# Designing a minibinder against a Chryseobacterium phosphopantetheinyl transferase

A tryptophan set among nonpolar helical side chains marks this site on the target, a 4'-phosphopantetheinyl transferase domain-containing protein from Chryseobacterium. Loops bearing arginine and lysine border the patch. The starting binder has 86 residues in four helices and lays its second helix across the site.

Target sequence: MKVISLPNDIHLLYTYADETKNGVAEDLANSFFGKKTIIEKGKNGEPFIKDSEYYISISHSRHLVICAVSRKPIGVDIEWKREIGEKCYSFINRLYGHIMPVYHVNDWVKLEALVKMLQLKLINAYQSEIDIGSVYFEEINIDDEYACAVCHKK

Starting binder sequence: MLGQLRGDLDRVWDMAERDPQAAIDDLMVIVVQLKMRGSPAYDRLIEWVARLAKDPGPPERIREAVRAIRVAVTRVEERERAEAAQ

Predicted structure:
Amino acid sequence: MKVISLPNDIHLLYTYADETKNGVAEDLANSFFGKKTIIEKGKNGEPFIKDSEYYISISHSRHLVICAVSRKPIGVDIEWKREIGEKCYSFINRLYGHIMPVYHVNDWVKLEALVKMLQLKLINAYQSEIDIGSVYFEEINIDDEYACAVCHKK
Amino acid sequence: MLGQLRGDLDRVWDMAERDPQAAIDDLMVIVVQLKMRGSPAYDRLIEWVARLAKDPGPPERIREAVRAIRVAVTRVEERERAEAAQ
Repeated sequence: MKVISLPNDIHLLYTYADETKNGVAEDLANSFFGKKTIIEKGKNGEPFIKDSEYYISISHSRHLVICAVSRKPIGVDIEWKREIGEKCYSFINRLYGHIMPVYHVNDWVKLEALVKMLQLKLINAYQSEIDIGSVYFEEINIDDEYACAVCHKK
Repeated sequence: MLGQLRGDLDRVWDMAERDPQAAIDDLMVIVVQLKMRGSPAYDRLIEWVARLAKDPGPPERIREAVRAIRVAVTRVEERERAEAAQ
């Protein structure tokens, strides 16, 4: 397990593992907190740690699994880099461009991290009023083959 | 993972008659998520959904696309499971 600590009590916990391996996120959380943690799913599938003051966000892509933990709402997304293409960006911006423009995979992971921080499904978010001026994003370079971003409130 | 995609596809299936434009927009979002997961079917699926956006036709046209996209979701899940088993 590797840990990146950011300001404002934000901790990124990551490891190389396949996304379908059971218990990787639990293993990361257990190792960081030094005790067994129970991660449950909410109505929208959002992970939360039972009986904890910490929020958790989980993302995986190919061989990377990452958790973000914080005492404030937090979202993280990681994606293995692919050529996205103009047509795909056009569709993304038609639906989500009023929230934030998306022209690079780094923008896409920021959008996903924002939606996770708000505990929304992406498919519902394009209909929502979202104030992007109330959040911060951090681009994280864990691995040059991956785009990774964290979203948290100001 | 993208476990919510199947539930989203079920909702699109039900919505295809009531609100075909919203159903098609939701299909676009699902297909974009498949692109991010490396689905080899993306180029074909996004063209299909783009044609639906221009001319939706009867609800059955949208539902046909839902069936094809559901197959693509399953193939991504199977590939990711197979990679995890190595």

Each candidate mutates the working design, meaning the best binder so far, and is compared with it. All structures here are computed, and all outcomes are calculated from their interfaces rather than measured.

## 1. Position 36

What happens with proline in place of Met36, in the binder's second helix?

The mutation is predicted to weaken binding. Methionine rests against the target's Ile84 and Trp108, and its backbone hydrogen-bonds to target Arg82. With proline, the binder cannot be placed reliably. Losing a long nonpolar side chain is a likely cause, and proline may also distort the helix.

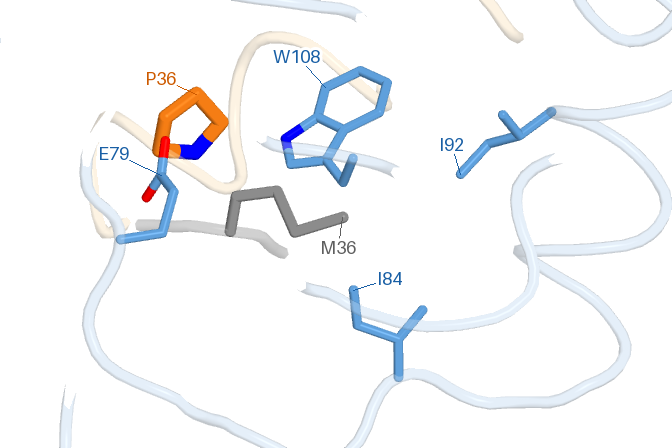
Proline in place of Met36, with the old side chain gray, the new one orange and target residues, including Ile84 and Trp108, blue. Only one of the repeated predictions is pictured each time, with dashes for its possible hydrogen bonds; the description keeps to bonds found in a majority of the models.

## 2. Position 84

How does lysine in place of Ala84 fare in the binder's fourth helix?

It is computed to be unfavorable. The small alanine sits against Thr20 in a target loop, whereas the lysine candidate yields no dependable complex. A long, charged side chain may be hard to accommodate there.

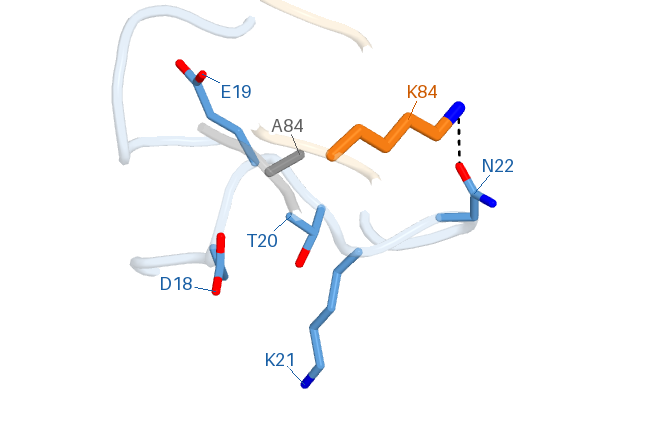
Lysine in place of Ala84, near the target's Glu19, Thr20 and Lys21.

## 3. Positions 29 and 33

What follows from isoleucine in place of Val29 together with glutamate in place of Gln33?

This candidate is predicted to bind worse. On the binder's second helix, Val29 meets the target's Tyr96, Leu122, Ile123 and Tyr126, and Gln33 also leans on that leucine. The new binding geometry is uncertain. Either added bulk or a charge beside nonpolar surface could be responsible.

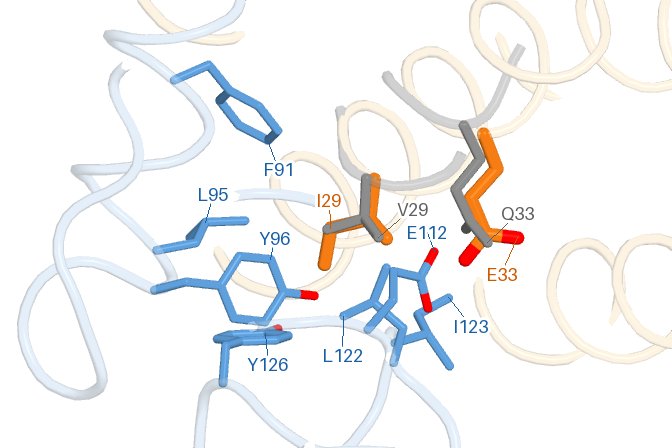
Isoleucine in place of Val29 and glutamate in place of Gln33, with the target's Tyr96, Leu122, Ile123 and Tyr126.

## 4. Position 35

What does glycine in place of Lys35 do in the second helix?

It is predicted to strengthen binding greatly, and this candidate becomes the working design. Lysine lies against the target's Ile84 and Cys88 and hydrogen-bonds to the backbone of target Glu83. Glycine only grazes Ile84 and Cys88, but its neighbors gain: binder Val32 reaches target Phe91, and binder Met36 reaches target Cys88 and Tyr89.

Some contacts earlier in the helix disappear, including the hydrogen bond from binder Asp26 to target Tyr126. Glycine usually costs helix stability, but here removing the side chain may let this end settle closer to the nonpolar patch.

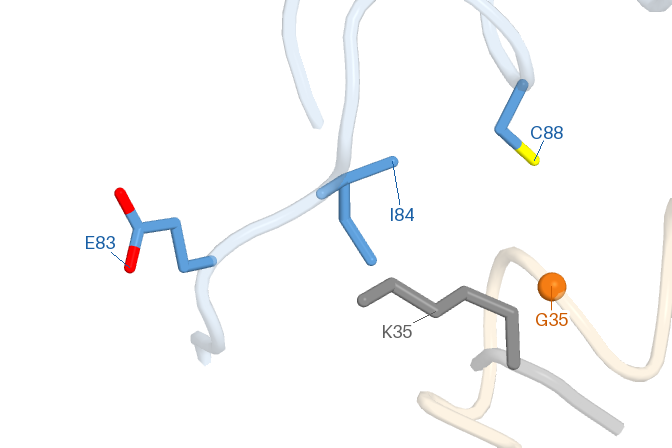
Glycine in place of Lys35, beside the target's Glu83, Ile84 and Cys88.

## 5. Positions 29 and 33

How does isoleucine in place of Val29 combine with isoleucine in place of Gln33?

The pair is predicted to be strongly deleterious. Binder position 29 keeps the target's Ile123 and Tyr126 but loses Leu95, while position 33 keeps target Leu122 but loses Trp108. Greater hydrophobicity apparently cannot make up for a poorer fit, although the two mutations cannot be judged separately.

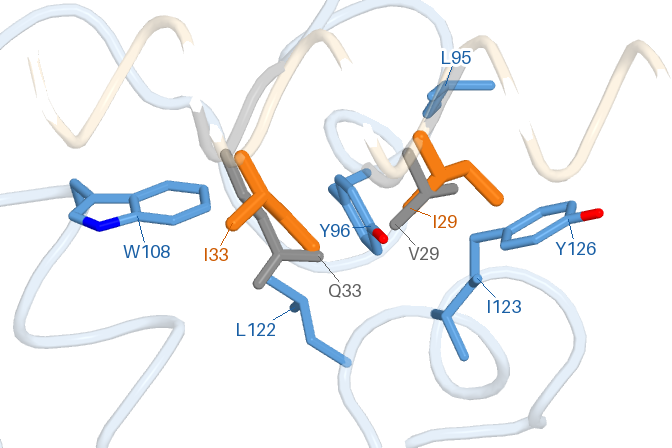
Isoleucine in place of both Val29 and Gln33, among the target's Leu95, Trp108, Leu122, Ile123 and Tyr126.

## 6. Positions 29 and 35

What about isoleucine in place of Val29 with lysine in place of Gly35?

Predicted binding is much worse. In the working design, the valine contacts the target's Leu95, Ile123 and Tyr126, and the glycine skims target Ile84 and Cys88. The candidate has no trustworthy bound arrangement. Restoring lysine plausibly undoes the earlier gain, leaving the isoleucine's share unknown.

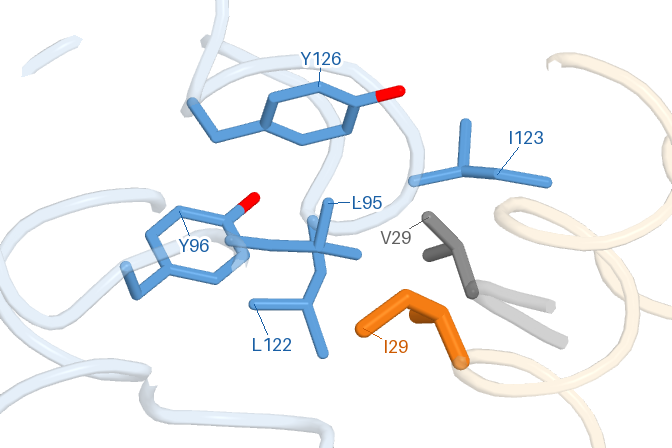
Isoleucine in place of Val29, with the target's Leu95, Ile123 and Tyr126.

## 7. Positions 1 and 33

What results from arginine in place of Met1 plus serine in place of Gln33?

Together they are computed to be highly unfavorable. Met1, at the binder's tip, brushes the target's Asp77 and Glu79, while binder Gln33 lies against target Trp108 and Leu122. Arginine might seem suited to those acidic residues, but no reliable complex emerges to support that. Serine may be too short to replace glutamine's packing, though either mutation could be at fault.

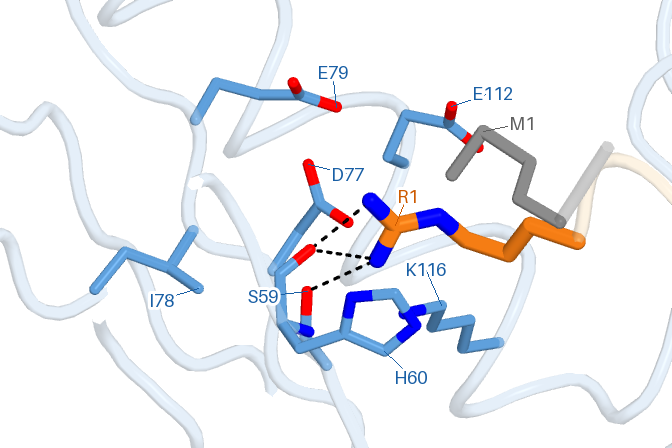
Arginine in place of Met1, near the target's Asp77, Glu79 and Glu112.

## 8. Position 35

How does the second helix respond to isoleucine in place of Gly35?

The mutation is predicted to weaken binding. Isoleucine makes fuller contact with the target's Ile84 and Cys88, and contacts earlier in the helix return. However, binder Met36 loses target Cys88, Tyr89 and Ile92. As with lysine, a bulky side chain here seems to keep the neighboring methionine from seating fully.

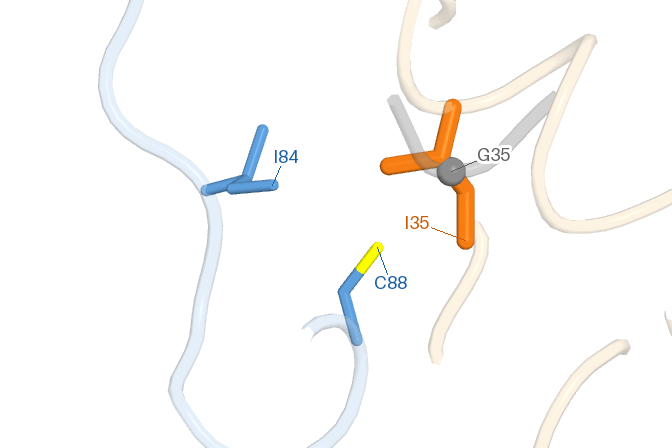
Isoleucine in place of Gly35, beside the target's Ile84 and Cys88.

## 9. Position 42

What is the effect of histidine in place of Tyr42, in the binder's third helix?

It is predicted to be deleterious. Either ring rests on target Cys88. Elsewhere, binder Met36 gains a backbone hydrogen bond to target Arg82, and binder Ala84 loses one to target His63. The larger tyrosine may cover the surface better, but these contacts offer no clear explanation.

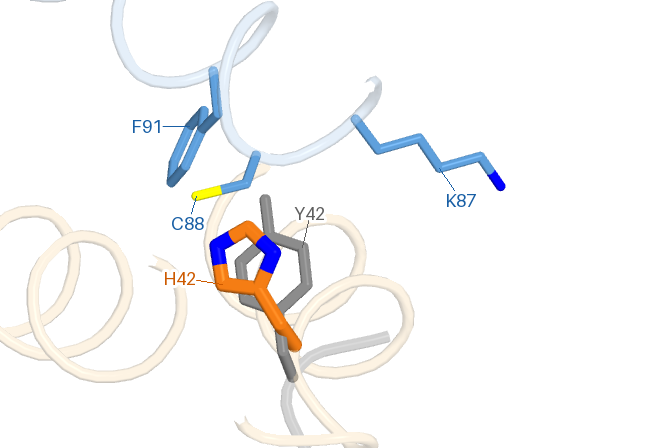
Histidine in place of Tyr42, with the target's Lys87, Cys88 and Phe91.

## 10. Position 37

Does tyrosine in place of Arg37, late in the second helix, change the prediction?

This candidate is predicted to bind far worse. Both residues hydrogen-bond through their backbone to target Arg82, and binder Glu83 even gains a salt bridge to target Arg62. The contacts do not account for the loss.

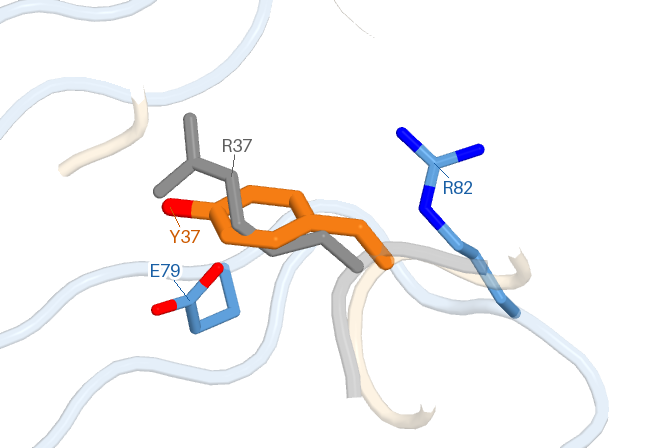
Tyrosine in place of Arg37, near the target's Glu79 and Arg82.

## 11. Position 36

How does leucine in place of Met36 compare?

The mutation is computed to be very unfavorable. In the working design, methionine nestles among the target's Ile84, Cys88, Tyr89, Ile92 and Trp108. With leucine, the binder's placement becomes uncertain. Since proline also fares poorly, this pocket probably suits a long, flexible, unbranched side chain.

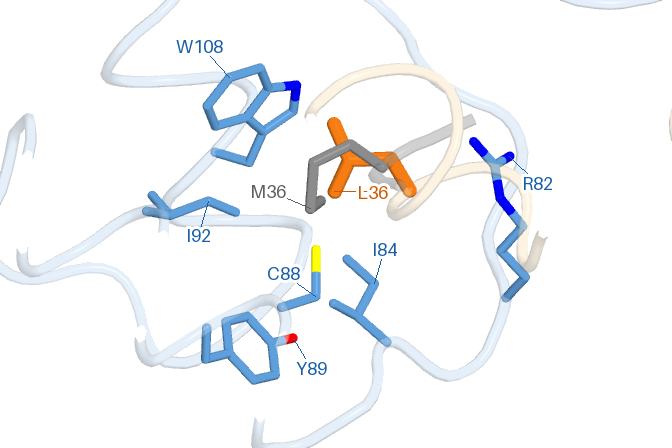
Leucine in place of Met36, among the target's Ile84, Cys88, Tyr89, Ile92 and Trp108.

## 12. Position 4

What does glutamate in place of Gln4 do in the binder's first helix?

It is predicted to be about neutral and is not carried forward. Glutamine lightly touches the target's Asn44 and Lys121, as does glutamate, which also grazes target Gly45. The new charge forms no salt bridge with the lysine, which may explain why it matters little.

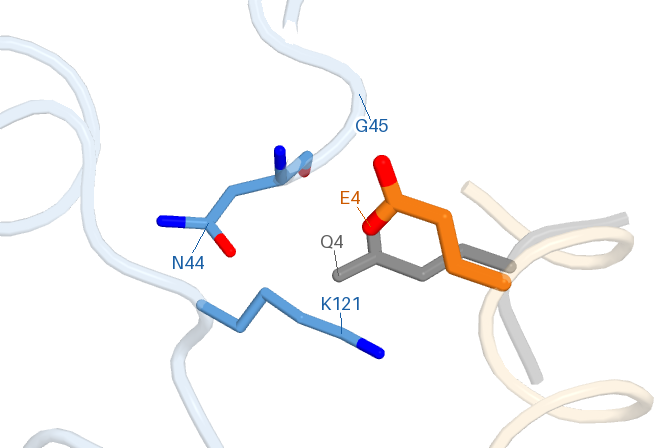
Glutamate in place of Gln4, near the target's Asn44, Gly45 and Lys121.

## 13. Positions 22 and 25

What comes of glutamine in place of Ala22 and leucine in place of Asp25, early in the second helix?

The pair is predicted to be beneficial, and both mutations join the working design. Alanine has no lasting target contact, whereas glutamine hydrogen-bonds to the target's Tyr126 and Gln127. Leucine packs against that same tyrosine, which aspartate only skims. A tyrosine offers both hydrogen bonding and a nonpolar ring, so either mutation, or both, could supply the gain.

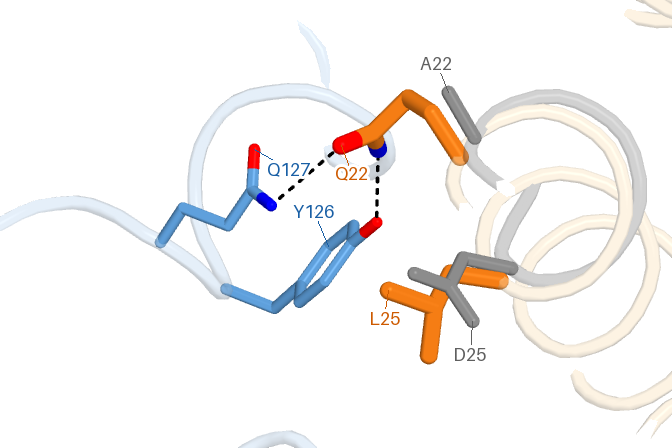
Glutamine in place of Ala22 and leucine in place of Asp25, with the target's Tyr126 and Gln127.

## 14. Position 28

How does lysine in place of Met28 fare midway along the second helix?

This candidate is predicted to bind better and becomes the working design. Methionine makes only glancing contact with the target's Phe91 and Leu95, while lysine lies against Phe91, presumably using the hydrocarbon part of its chain. Farther away, binder Glu83 gains a backbone hydrogen bond to target Arg62 and contact with target Trp80, so some of the benefit may be indirect.

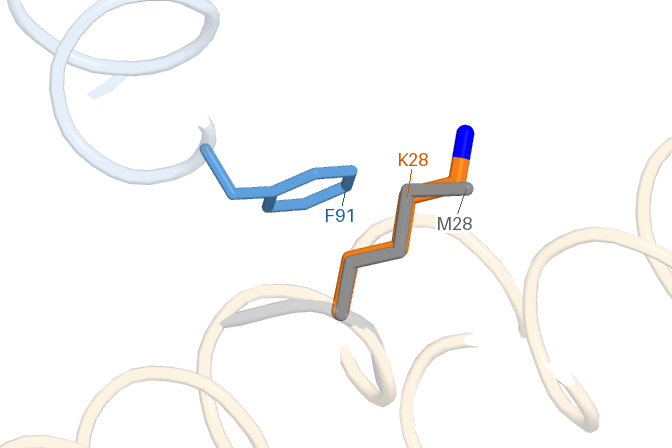
Lysine in place of Met28, beside the target's Phe91.

## 15. Position 79

What happens with histidine in place of Arg79, in the fourth helix?

The mutation is computed to be unfavorable. Arginine sits near the similarly charged target Arg82, while histidine makes no consistent target contact. Binder Glu80 gains a salt bridge to Arg82, but binder Arg37 loses its backbone hydrogen bond there. Relieving repulsion would ordinarily help, and the contacts leave the result largely unexplained.

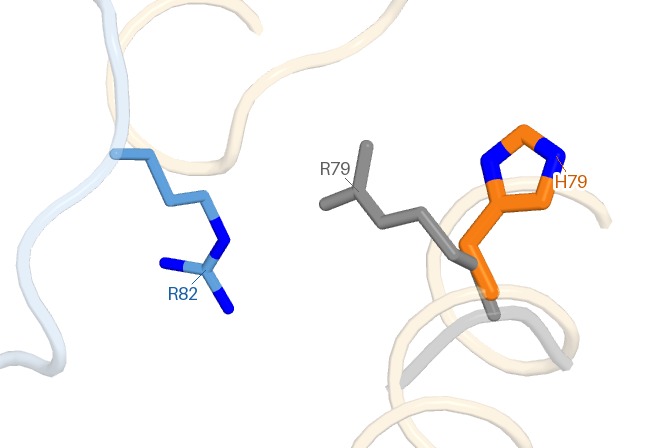
Histidine in place of Arg79, near the target's Arg82.

## 16. Position 21

What is the effect of arginine in place of Gln21, early in the second helix?

Predicted binding is essentially unchanged, and the working design keeps glutamine. Neither side chain steadily engages the target, which probably explains the indifference. Binder Arg37 again loses its hydrogen bond to target Arg82, suggesting that this bond alone is not decisive.

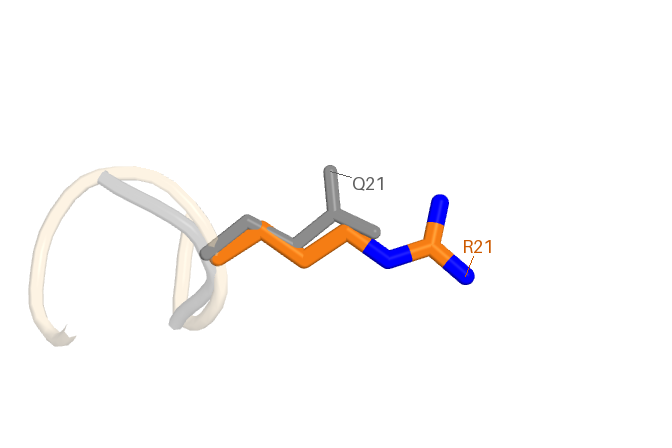
Arginine in place of Gln21, with no target residue near enough to draw.

## 17. Position 86

How does leucine in place of Gln86 affect the binder's tail?

It is predicted to weaken binding. Glutamine hydrogen-bonds to target Arg62 and, through its backbone, to target His63, while leucine merely brushes them. Binder Glu83 also loses its contacts with target Arg62 and Trp80, and binder Asp26 its bond to target Tyr126. A polar side chain probably helps anchor the tail to the target's loop.

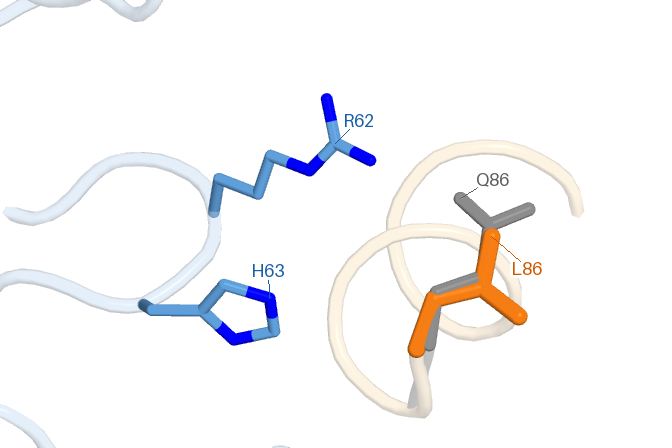
Leucine in place of Gln86, beside the target's Arg62 and His63.

## The final design

The best design is candidate 14, with glutamine in place of Ala22, leucine in place of Asp25, lysine in place of Met28 and glycine in place of Lys35. It is predicted to bind far better than the starting binder, and its interface is modelled with confidence.

Final binder sequence: MLGQLRGDLDRVWDMAERDPQQAILDLKVIVVQLGMRGSPAYDRLIEWVARLAKDPGPPERIREAVRAIRVAVTRVEERERAEAAQ

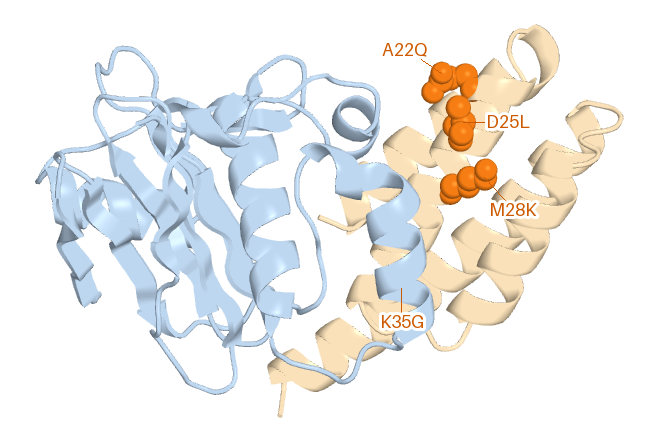
The final complex, with the target pale blue, the binder pale orange and side chains that differ from the start as orange spheres.

## What this target wants from a binder

The predictions favor an interface carried by the binder's second helix. At its core, flexible Met36 fills the pocket around target Trp108, with Gly35 apparently leaving room for a close approach. Binder Val29, Val32 and Gln33 cover the adjoining nonpolar surface, and Lys28 lies against target Phe91. Polar Gln22 and nonpolar Leu25 are favored as a pair beside target Tyr126.

Around this core, the predictions prefer binder Tyr42 to histidine and a hydrogen-bonding Gln86 to leucine. They also favor keeping binder Arg37 and Arg79, for unclear reasons, while the mutations tried at positions 4 and 21 matter little.

They argue against bulk at binder position 35, leucine or proline at 36, and lysine at 84. Every candidate altering position 29 or 33 is also predicted to bind worse, though neither is tested alone. Above all, they suggest judging a side chain by what it lets its neighbors reach as well as by its own contacts.